# Fitting a minibinder to a cupin surface

How can a small protein grip a surface where greasy side chains lie among long, positively charged ones? That was the problem posed by our target, a cupin type-2 domain-containing protein from Thermoprotei. Every structure and binding outcome here was predicted by computation, and none was measured.

Target sequence: MVKYFRIREVSLEKRENYLRKIFLETTINNFPIAFLKVIIPKGVTAKKHYHEKHAEVFVFLNGLGVVIVESNGKKEKFIVKKGDFMLINPKEKHTVRAVSKDLELLVIKIPYIPKDKTIVCS

Starting 87-residue binder: QPIREVLSGKDEDSPKSDMAFMLAAAAKNQGIAIKDLSKEELQRRVKQIKSGDASEKLFGNIAKARITRADRKEALALAKKYGVDLN

In silico complex, binder last:
Amino acid sequence: MVKYFRIREVSLEKRENYLRKIFLETTINNFPIAFLKVIIPKGVTAKKHYHEKHAEVFVFLNGLGVVIVESNGKKEKFIVKKGDFMLINPKEKHTVRAVSKDLELLVIKIPYIPKDKTIVCS
Amino acid sequence: QPIREVLSGKDEDSPKSDMAFMLAAAAKNQGIAIKDLSKEELQRRVKQIKSGDASEKLFGNIAKARITRADRKEALALAKKYGVDLN
């Protein structure tokens, strides 16, 4: 069954210090996938965290931000803007910061595992 | 050479450090030395970055830009020389 959404019309809920909504949870060939709309308010940092088992795809829809990724002894900083794409692998620590405007992105969790999120303190 | 900015300490997670990184990246994308920017050009770029609407013009397709600590320090030094606020 085809799924159709206008992401701009998805209403958001507050989670931590940013806004998000899982607007589609689905299973394709027994593989669970979730699609989220996320807005990180201007000047806000989504705290450093990682996921033990799932990968995340980020597709940036609006705003200007910085993503910091730590993996395999490397720490890298990326400028992210409308049209940019990132794949964050399992166990890659990442921090997402909205710089000059609210940072809006589509997030895809592959596979979707509820509560697979570990905050990295300090 | 991998895409990276070598990060250490608290300076790397500040609005000022992010602005310096973006200024260095824009200069590298355009093939210019950041030290050659006039005060007016630097101020215009800061305003464009803060607006968020000019990001494609400044950055293009620089998702894999390689910015060194030296590049970022050059941006910080130029802003200090001109008294331009990066926060």
């Amino acid at each position: 069954m085809v799924k159709y959404f206008r992401i701009r019309e998805v209403s958001l809920e507050k989670r931590e210090n940013y806004l998000r909504k899982i607007f589609l949870e689905t299973t394709i060939n027994n593989f669970p996938i979730a699609f989220l709309k996320v807005i990180i308010p201007k000047g806000v940092t989504a705290k450093k965290h990682y996921h033990e088992k799932h990968a995340e795809v980020f597709v940036f829809l609006n705003g200007l931000g910085v993503v910091i990724v730590e993996s395999n002894g490397k720490k890298e900083k990326f400028i992210v803007k409308k049209g940019d794409f990132m794949l964050i692998n399992p166990k890659e620590k990442h921090t997402v910061r909205a710089v000059s405007k609210d940072l809006e992105l589509l997030v895809i969790k592959i596979p979707y595992i509820p509560k697979d999120k570990t905050i990295v303190c300090s | 050479q991998p895409i990276r900015e070598v990060l250490s300490g608290k300076d790397e997670d500040s609005p000022k450090s992010d602005m310096a990184f973006m200024l260095a990246a824009a200069a590298k994308n355009q093939g210019i030395a950041i030290k050659d920017l006039s005060k007016e050009e630097l101020q215009r770029r800061v305003k464009q970055i803060k607006s968020g609407d000019a990001s494609e013009k400044l950055f293009g397709n620089i998702a894999k830009a390689r910015i060194t600590r030296a590049d970022r320090k050059e941006a910080l030094a130029l802003a200090k020389k001109y008294g331009v606020d990066l926060n």

At the outset, the binder's Phe21, Met22 and Phe59 gathered around target Ile79, while its Asp18 formed salt bridges with target Lys77 and Arg97. Each mutant was made from the best design so far, which I'll call the template. Residues are the binder's unless labelled as the target's.

## Pro2→Asp/Phe21→Ile

Pro2 had no lasting contact, while Phe21 rested on target Lys77 and Ile79. After these mutations, predicted affinity was lower. No reliable pose emerged to show why.

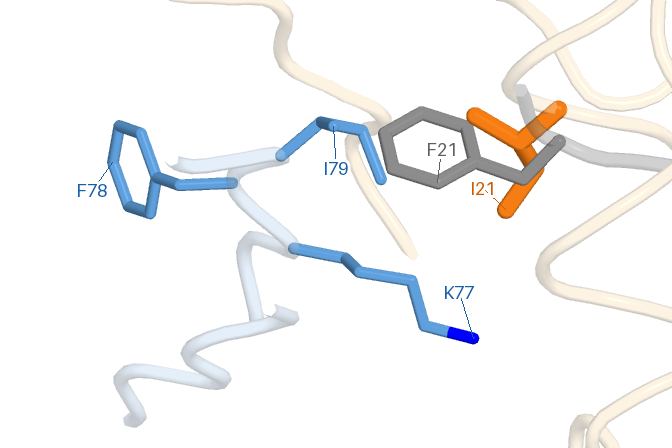
Phe21→Ile near target Lys77, Phe78 and Ile79, with the old side chain gray, the new one orange and target residues blue. The close-ups each come from a single predicted structure, whose polar contacts are dashed; the description keeps to bonds found in a majority of the models.

## Pro2→Ile/Phe21→Gln

The same positions changed, with glutamine replacing the ring over target Ile79. Predicted affinity went sharply down, again without a dependable pose. Both mutants may have missed the aromatic ring, although both also altered Pro2.

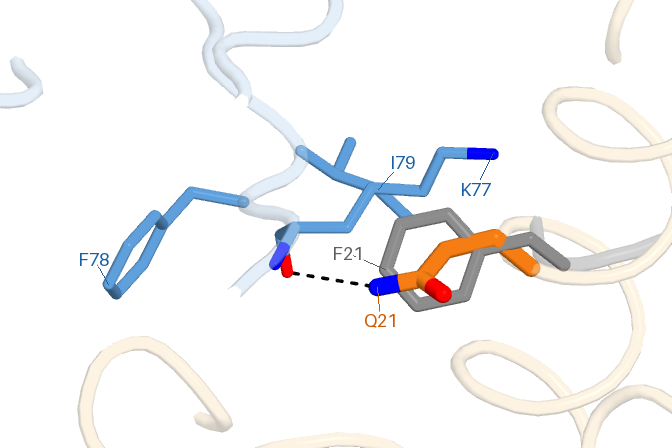
Phe21→Gln near target Lys77, Phe78 and Ile79.

## Asp13→Thr/Lys50→Arg

Asp13 grazed target Ile68 and Arg97, and Lys50 grazed target Ser100. The mutations rendered the binder more potent in the prediction, giving a new template. Thr13 settled against target Ile68, Asp11 gained a backbone hydrogen bond to target Lys75, and Arg50 stayed marginal. Threonine's methyl group plausibly suited its hydrophobic neighbour, but neither mutation was tested alone.

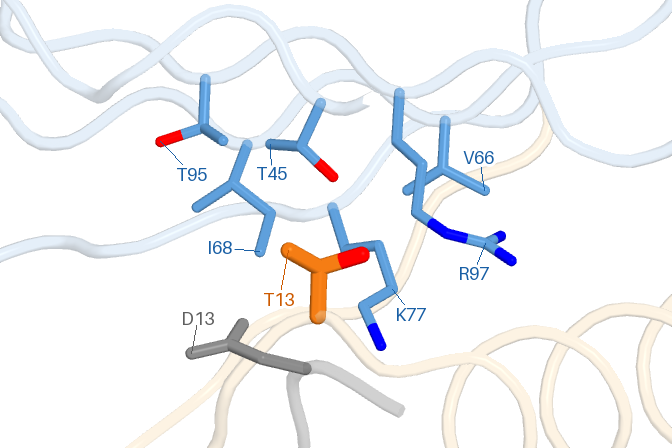
Asp13→Thr near target Ile68 and Arg97.

## Asp11→Glu/Thr13→Asp/Ser17→Thr/Arg50→Lys

Asp11 and Ser17 hydrogen-bonded to target Lys75 and Lys77 respectively, Thr13 touched target Ile68, and Arg50 was peripheral. The combination destabilized the modelled complex. Asp13 formed salt bridges with both lysines, but those hydrogen bonds and some Leu7 packing disappeared, perhaps outweighing the gain.

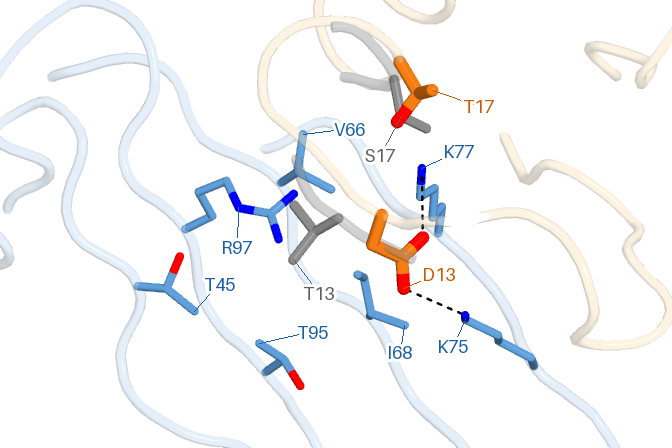
Thr13→Asp/Ser17→Thr near target Ile68, Lys75 and Lys77.

## Glu5→Ser/Leu7→Ile/Ser17→Asp/Asp18→Glu

Glu5 and Leu7 paired backbone to backbone with target Lys77 and Lys75, while Ser17 and Asp18 also engaged target Lys77. Predicted recognition was poorer than the template's. The binder shifted and lost that pairing, and Glu18 bridged only to target Arg97. Unzipping the paired strands probably contributed.

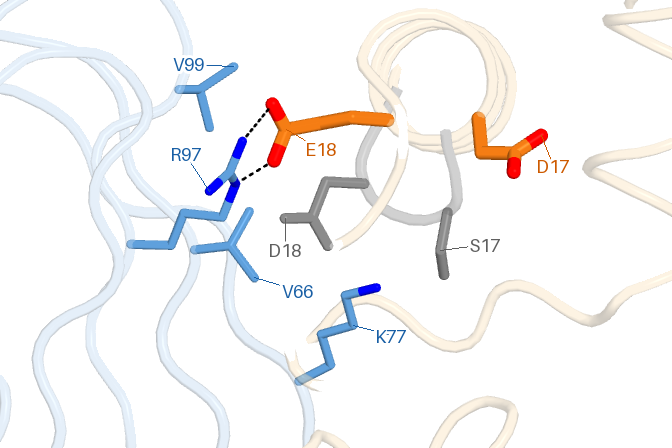
Ser17→Asp/Asp18→Glu near target Lys77 and Arg97.

## Glu5→Met/Asp11→Glu/Met22→Ile

Glu5 and Asp11 made backbone hydrogen bonds to the target, and Met22 covered target Leu64, Ile79 and Val99. Computed affinity was higher afterwards, and this became the template. Both bonds survived, Gly9 added another to target Lys75, and Leu7 reached target Glu76. Ile22 kept target Ile79 and Val99. A better-seated loop may explain the gain.

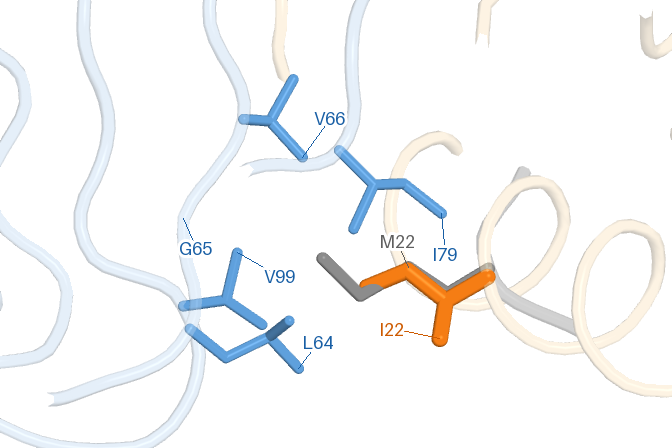
Met22→Ile near target Leu64, Ile79 and Val99.

## Lys10→Asp/Glu11→Met/Gly52→Val/Glu56→Asp

Lys10 brushed target Lys75 and Glu11 bonded to it; Gly52 skimmed target Ser100 and Lys101, and Glu56 was free. Predicted affinity dropped steeply. Met11 and Val52 found new packing and Asp56 paired with target Lys81, but Pro2 and Ile3 released target Phe78 and Ile79. Apparently the new contacts could not replace that N-terminal anchor.

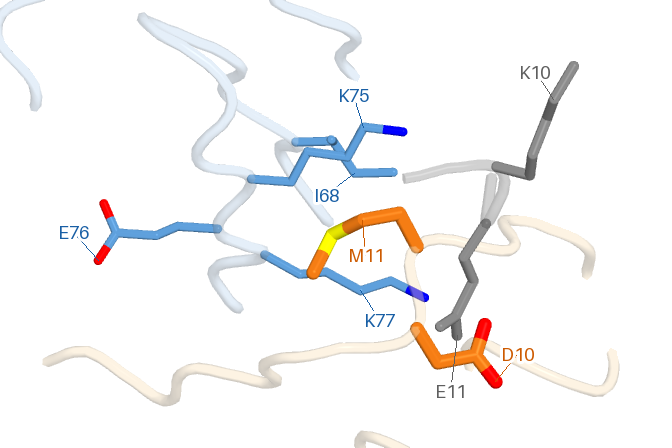
Lys10→Asp/Glu11→Met near target Ile68, Lys75 and Lys77.

## Met5→Tyr/Leu7→Gly/Asp18→Glu

Met5 and Leu7 lay along the target's strand, and Asp18 bridged target Lys77 and Arg97. These mutations left the binder far less potent in the model. The pose moved, Gly7 lost contact, and the strand pairing dissolved. Glycine's flexibility and missing side chain could be responsible, although the earlier Glu18 mutant had also shifted.

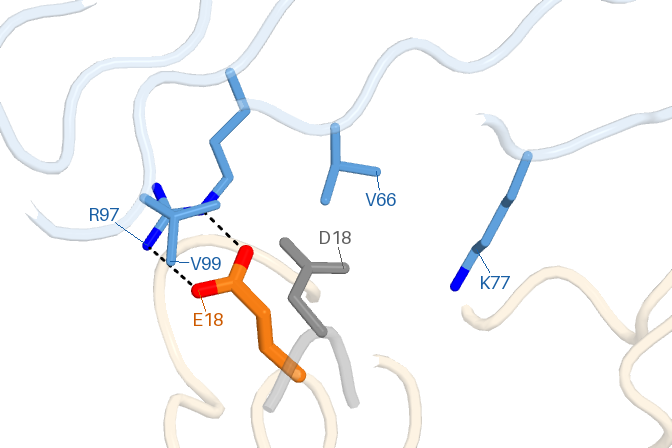
Asp18→Glu near target Lys77 and Arg97.

## Val6→Pro/Pro15→Trp/Asp18→Gln

Val6 hardly reached the target, whereas Pro15 and Asp18 both engaged target Arg97. The predicted complex was greatly destabilized, with no trustworthy pose. Proline in a strand, tryptophan's bulk and the lost charge were all possible causes.

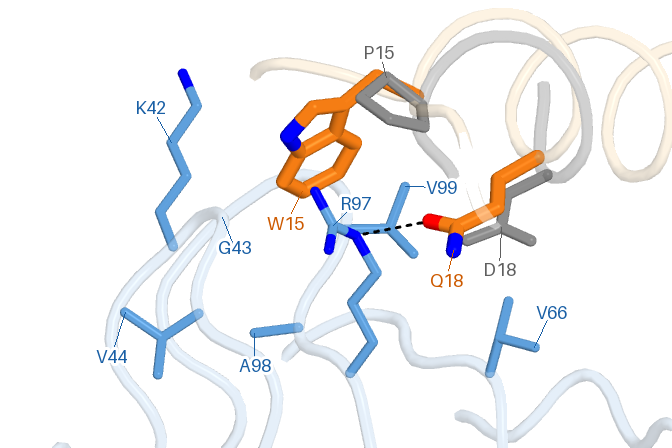
Pro15→Trp/Asp18→Gln near target Val66, Arg97 and Val99.

## Ile3→Val/Glu11→Ala/Pro15→Val

Ile3 held target Ile79 through backbone bonding and packing, Glu11 bonded to target Lys75, and Pro15 leaned on target Arg97. Modelled recognition was far poorer than the template's. The binder could not be placed reliably, so contacts offered no explanation.

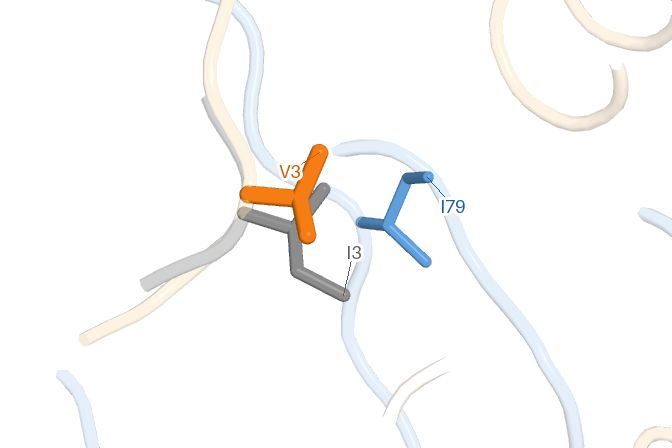
Ile3→Val beside target Ile79.

## Met5→Glu/Ser8→Asp/Thr13→Asp

Met5 paired with target Lys77, Ser8 brushed target Lys75, and Thr13 now rested on target Arg97. With these acids installed, predicted affinity was much lower. Asp13 gained a salt bridge to target Lys75, but Gly9 lost its bond there and Leu7 left target Glu76. Crowding more negative charge into an acidic loop may have distorted it.

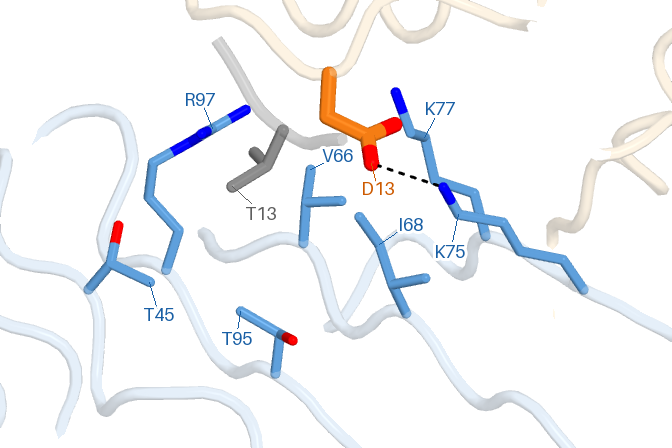
Thr13→Asp near target Ile68, Lys75 and Arg97.

## Pro2→Ala/Ser17→Asn/Arg44→Lys/Arg45→Phe

Pro2 touched target Phe78, Ser17 hydrogen-bonded to target Lys77, and neither arginine, both in the second helix, had a stable target contact. Predicted affinity went sharply up, and all four mutations were carried forward.

Ala2 retained its contact, while the other new residues made no lasting ones. Elsewhere, Glu11 gained a salt bridge to target Lys77, Phe21 reached target Val66, and Ile22 reached target Leu64. The benefit therefore looked indirect, perhaps a better seating of the first helix, and no single mutation could be credited.

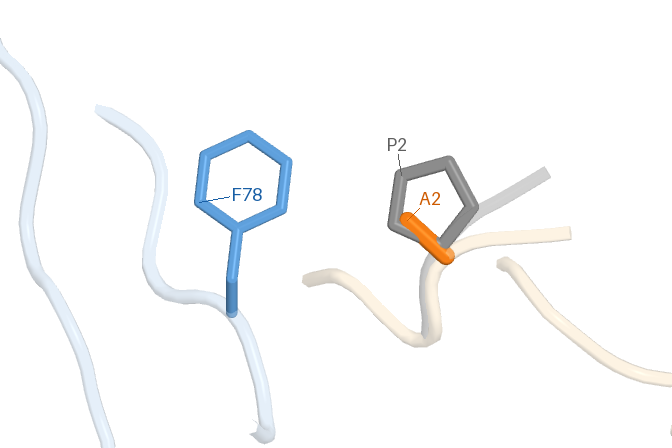
Pro2→Ala beside target Phe78.

## Glu12→Asp/Ser55→Val

Glu12 formed salt bridges with target Lys48 and Lys75, while Ser55 had no regular partner. The pair made the binder less potent in the prediction. Val55 found target Leu64, but the bridges from positions 11 and 12 vanished. Aspartate may have been too short to span the lysines.

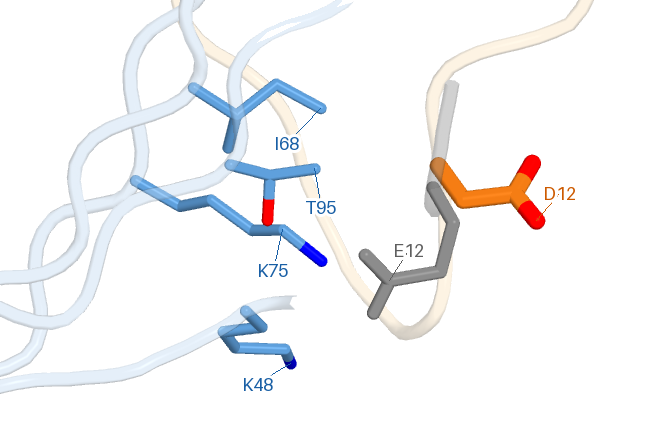
Glu12→Asp near target Lys48 and Lys75.

## Leu7→Pro/Glu11→Gln/Glu56→Asp

Leu7 covered target Ile68 and paired with target Lys75, Glu11 bridged to target Lys77, and Glu56 was unengaged. The mutations strongly destabilized the computed complex, leaving its pose uncertain. Proline lacks a backbone amide hydrogen and glutamine lacks charge, so either could have broken an interaction.

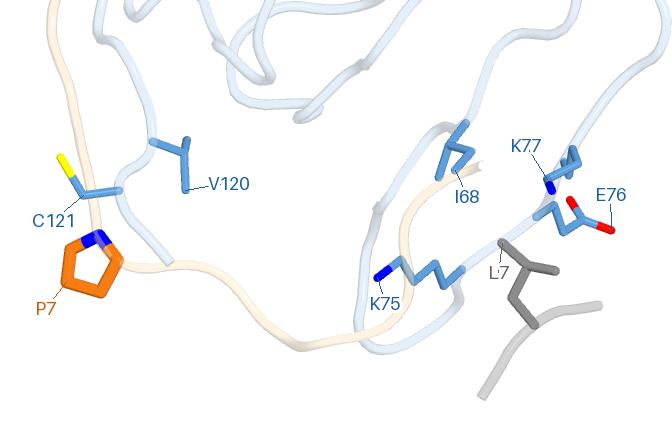
Leu7→Pro laid onto the template's pose, near target Ile68 and Lys75.

## Met5→Gln/Glu12→Val/Asp18→Asn/Asp53→Val

Met5 paired with target Lys77, Glu12 and Asp18 carried salt bridges, and Asp53 only grazed target Lys101. Predicted recognition fell far below the template's, and no convincing pose appeared. Removing acids that faced a basic surface was a likely cause.

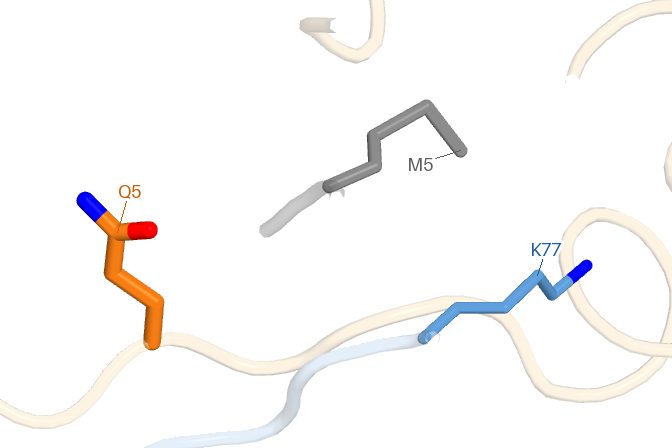
Met5→Gln laid onto the template's pose, beside target Lys77.

## Gly9→Glu/Asp18→Tyr/Ile22→Phe

Gly9 bonded to target Lys75, Asp18 sat over target Val66 between its salt-bridge partners, and Ile22 covered target Leu64, Ile79 and Val99. Afterwards, expected affinity was much lower. Without a reliable pose, I can only suggest that the rings crowded the interface or that Asp18's charge was missed.

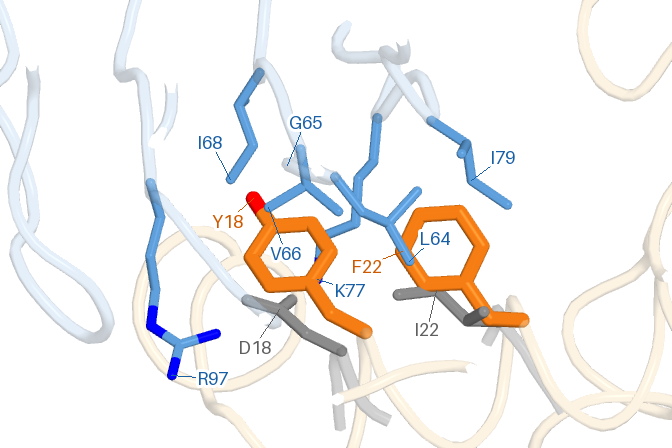
Asp18→Tyr/Ile22→Phe laid onto the template's pose, near target Leu64, Val66 and Ile79.

## Arg4→Val/Ser8→Ala/Pro15→Glu/Arg50→Glu

Arg4 bridged to target Glu76 and lay against target Phe78, Pro15 touched target Arg97, and Ser8 and Arg50 were marginal. Predicted affinity went far down. Val4 still packed but offered no salt bridge, Leu7 left target Glu76, and Glu15 paired with target Arg97. That new bridge apparently could not offset the losses along the strand.

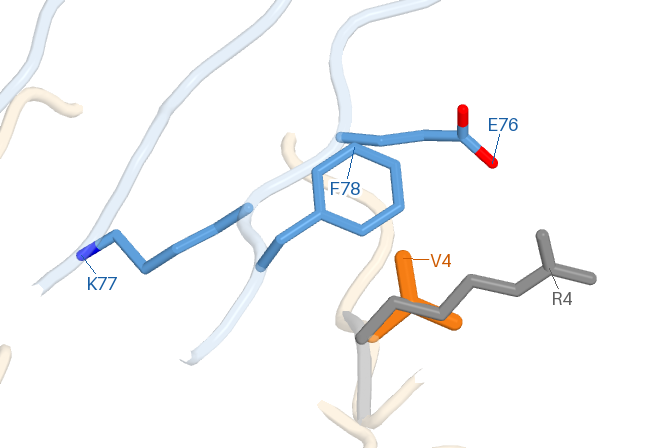
Arg4→Val near target Glu76 and Phe78.

## The final design and what this target wants

The best design was the Pro2→Ala/Ser17→Asn/Arg44→Lys/Arg45→Phe mutant, which inherited Asp13→Thr/Lys50→Arg and Glu5→Met/Asp11→Glu/Met22→Ile. It was predicted to bind far better than the start, through a confidently modelled interface.

Final sequence: QAIRMVLSGKEETSPKNDMAFILAAAAKNQGIAIKDLSKEELQKFVKQIRSGDASEKLFGNIAKARITRADRKEALALAKKYGVDLN

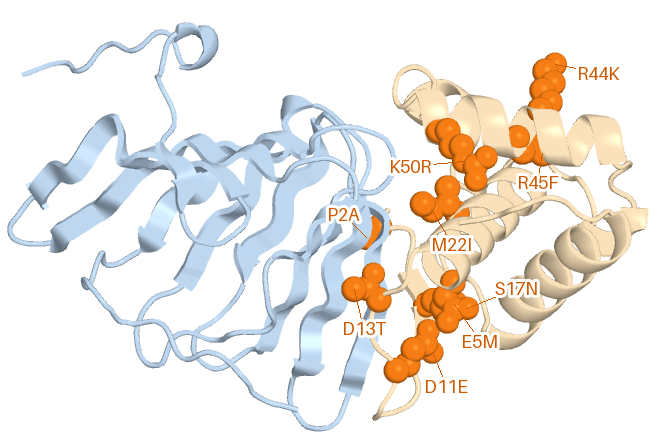
The final complex, with the target pale blue, the binder pale orange and side chains differing from the start as orange spheres.

So what should you take away? Because mutations came in groups, these preferences remain inferences. First, the predictions favored an extended segment, with binder positions 3, 5 and 7 pairing along the backbone of target Ile79, Lys77 and Lys75. Ile3 and Leu7 supplied hydrophobic packing, and Arg4 complemented target Glu76.

Second, they favored hydrophobic cover for target Leu64, Val66, Ile79 and Val99, provided by aromatic rings at binder positions 21 and 59 and an aliphatic side chain at 22.

Third, they favored precisely placed acids: glutamates at 11 and 12 reaching the target's lysines, and aspartate at 18 between target Lys77 and Arg97.

They disfavored mutants that replaced Asp18 or Phe21, put proline at 6 or 7 or glycine at 7, or restored aspartate at 13. An extra salt bridge did not improve predicted binding when backbone hydrogen bonds were lost alongside it.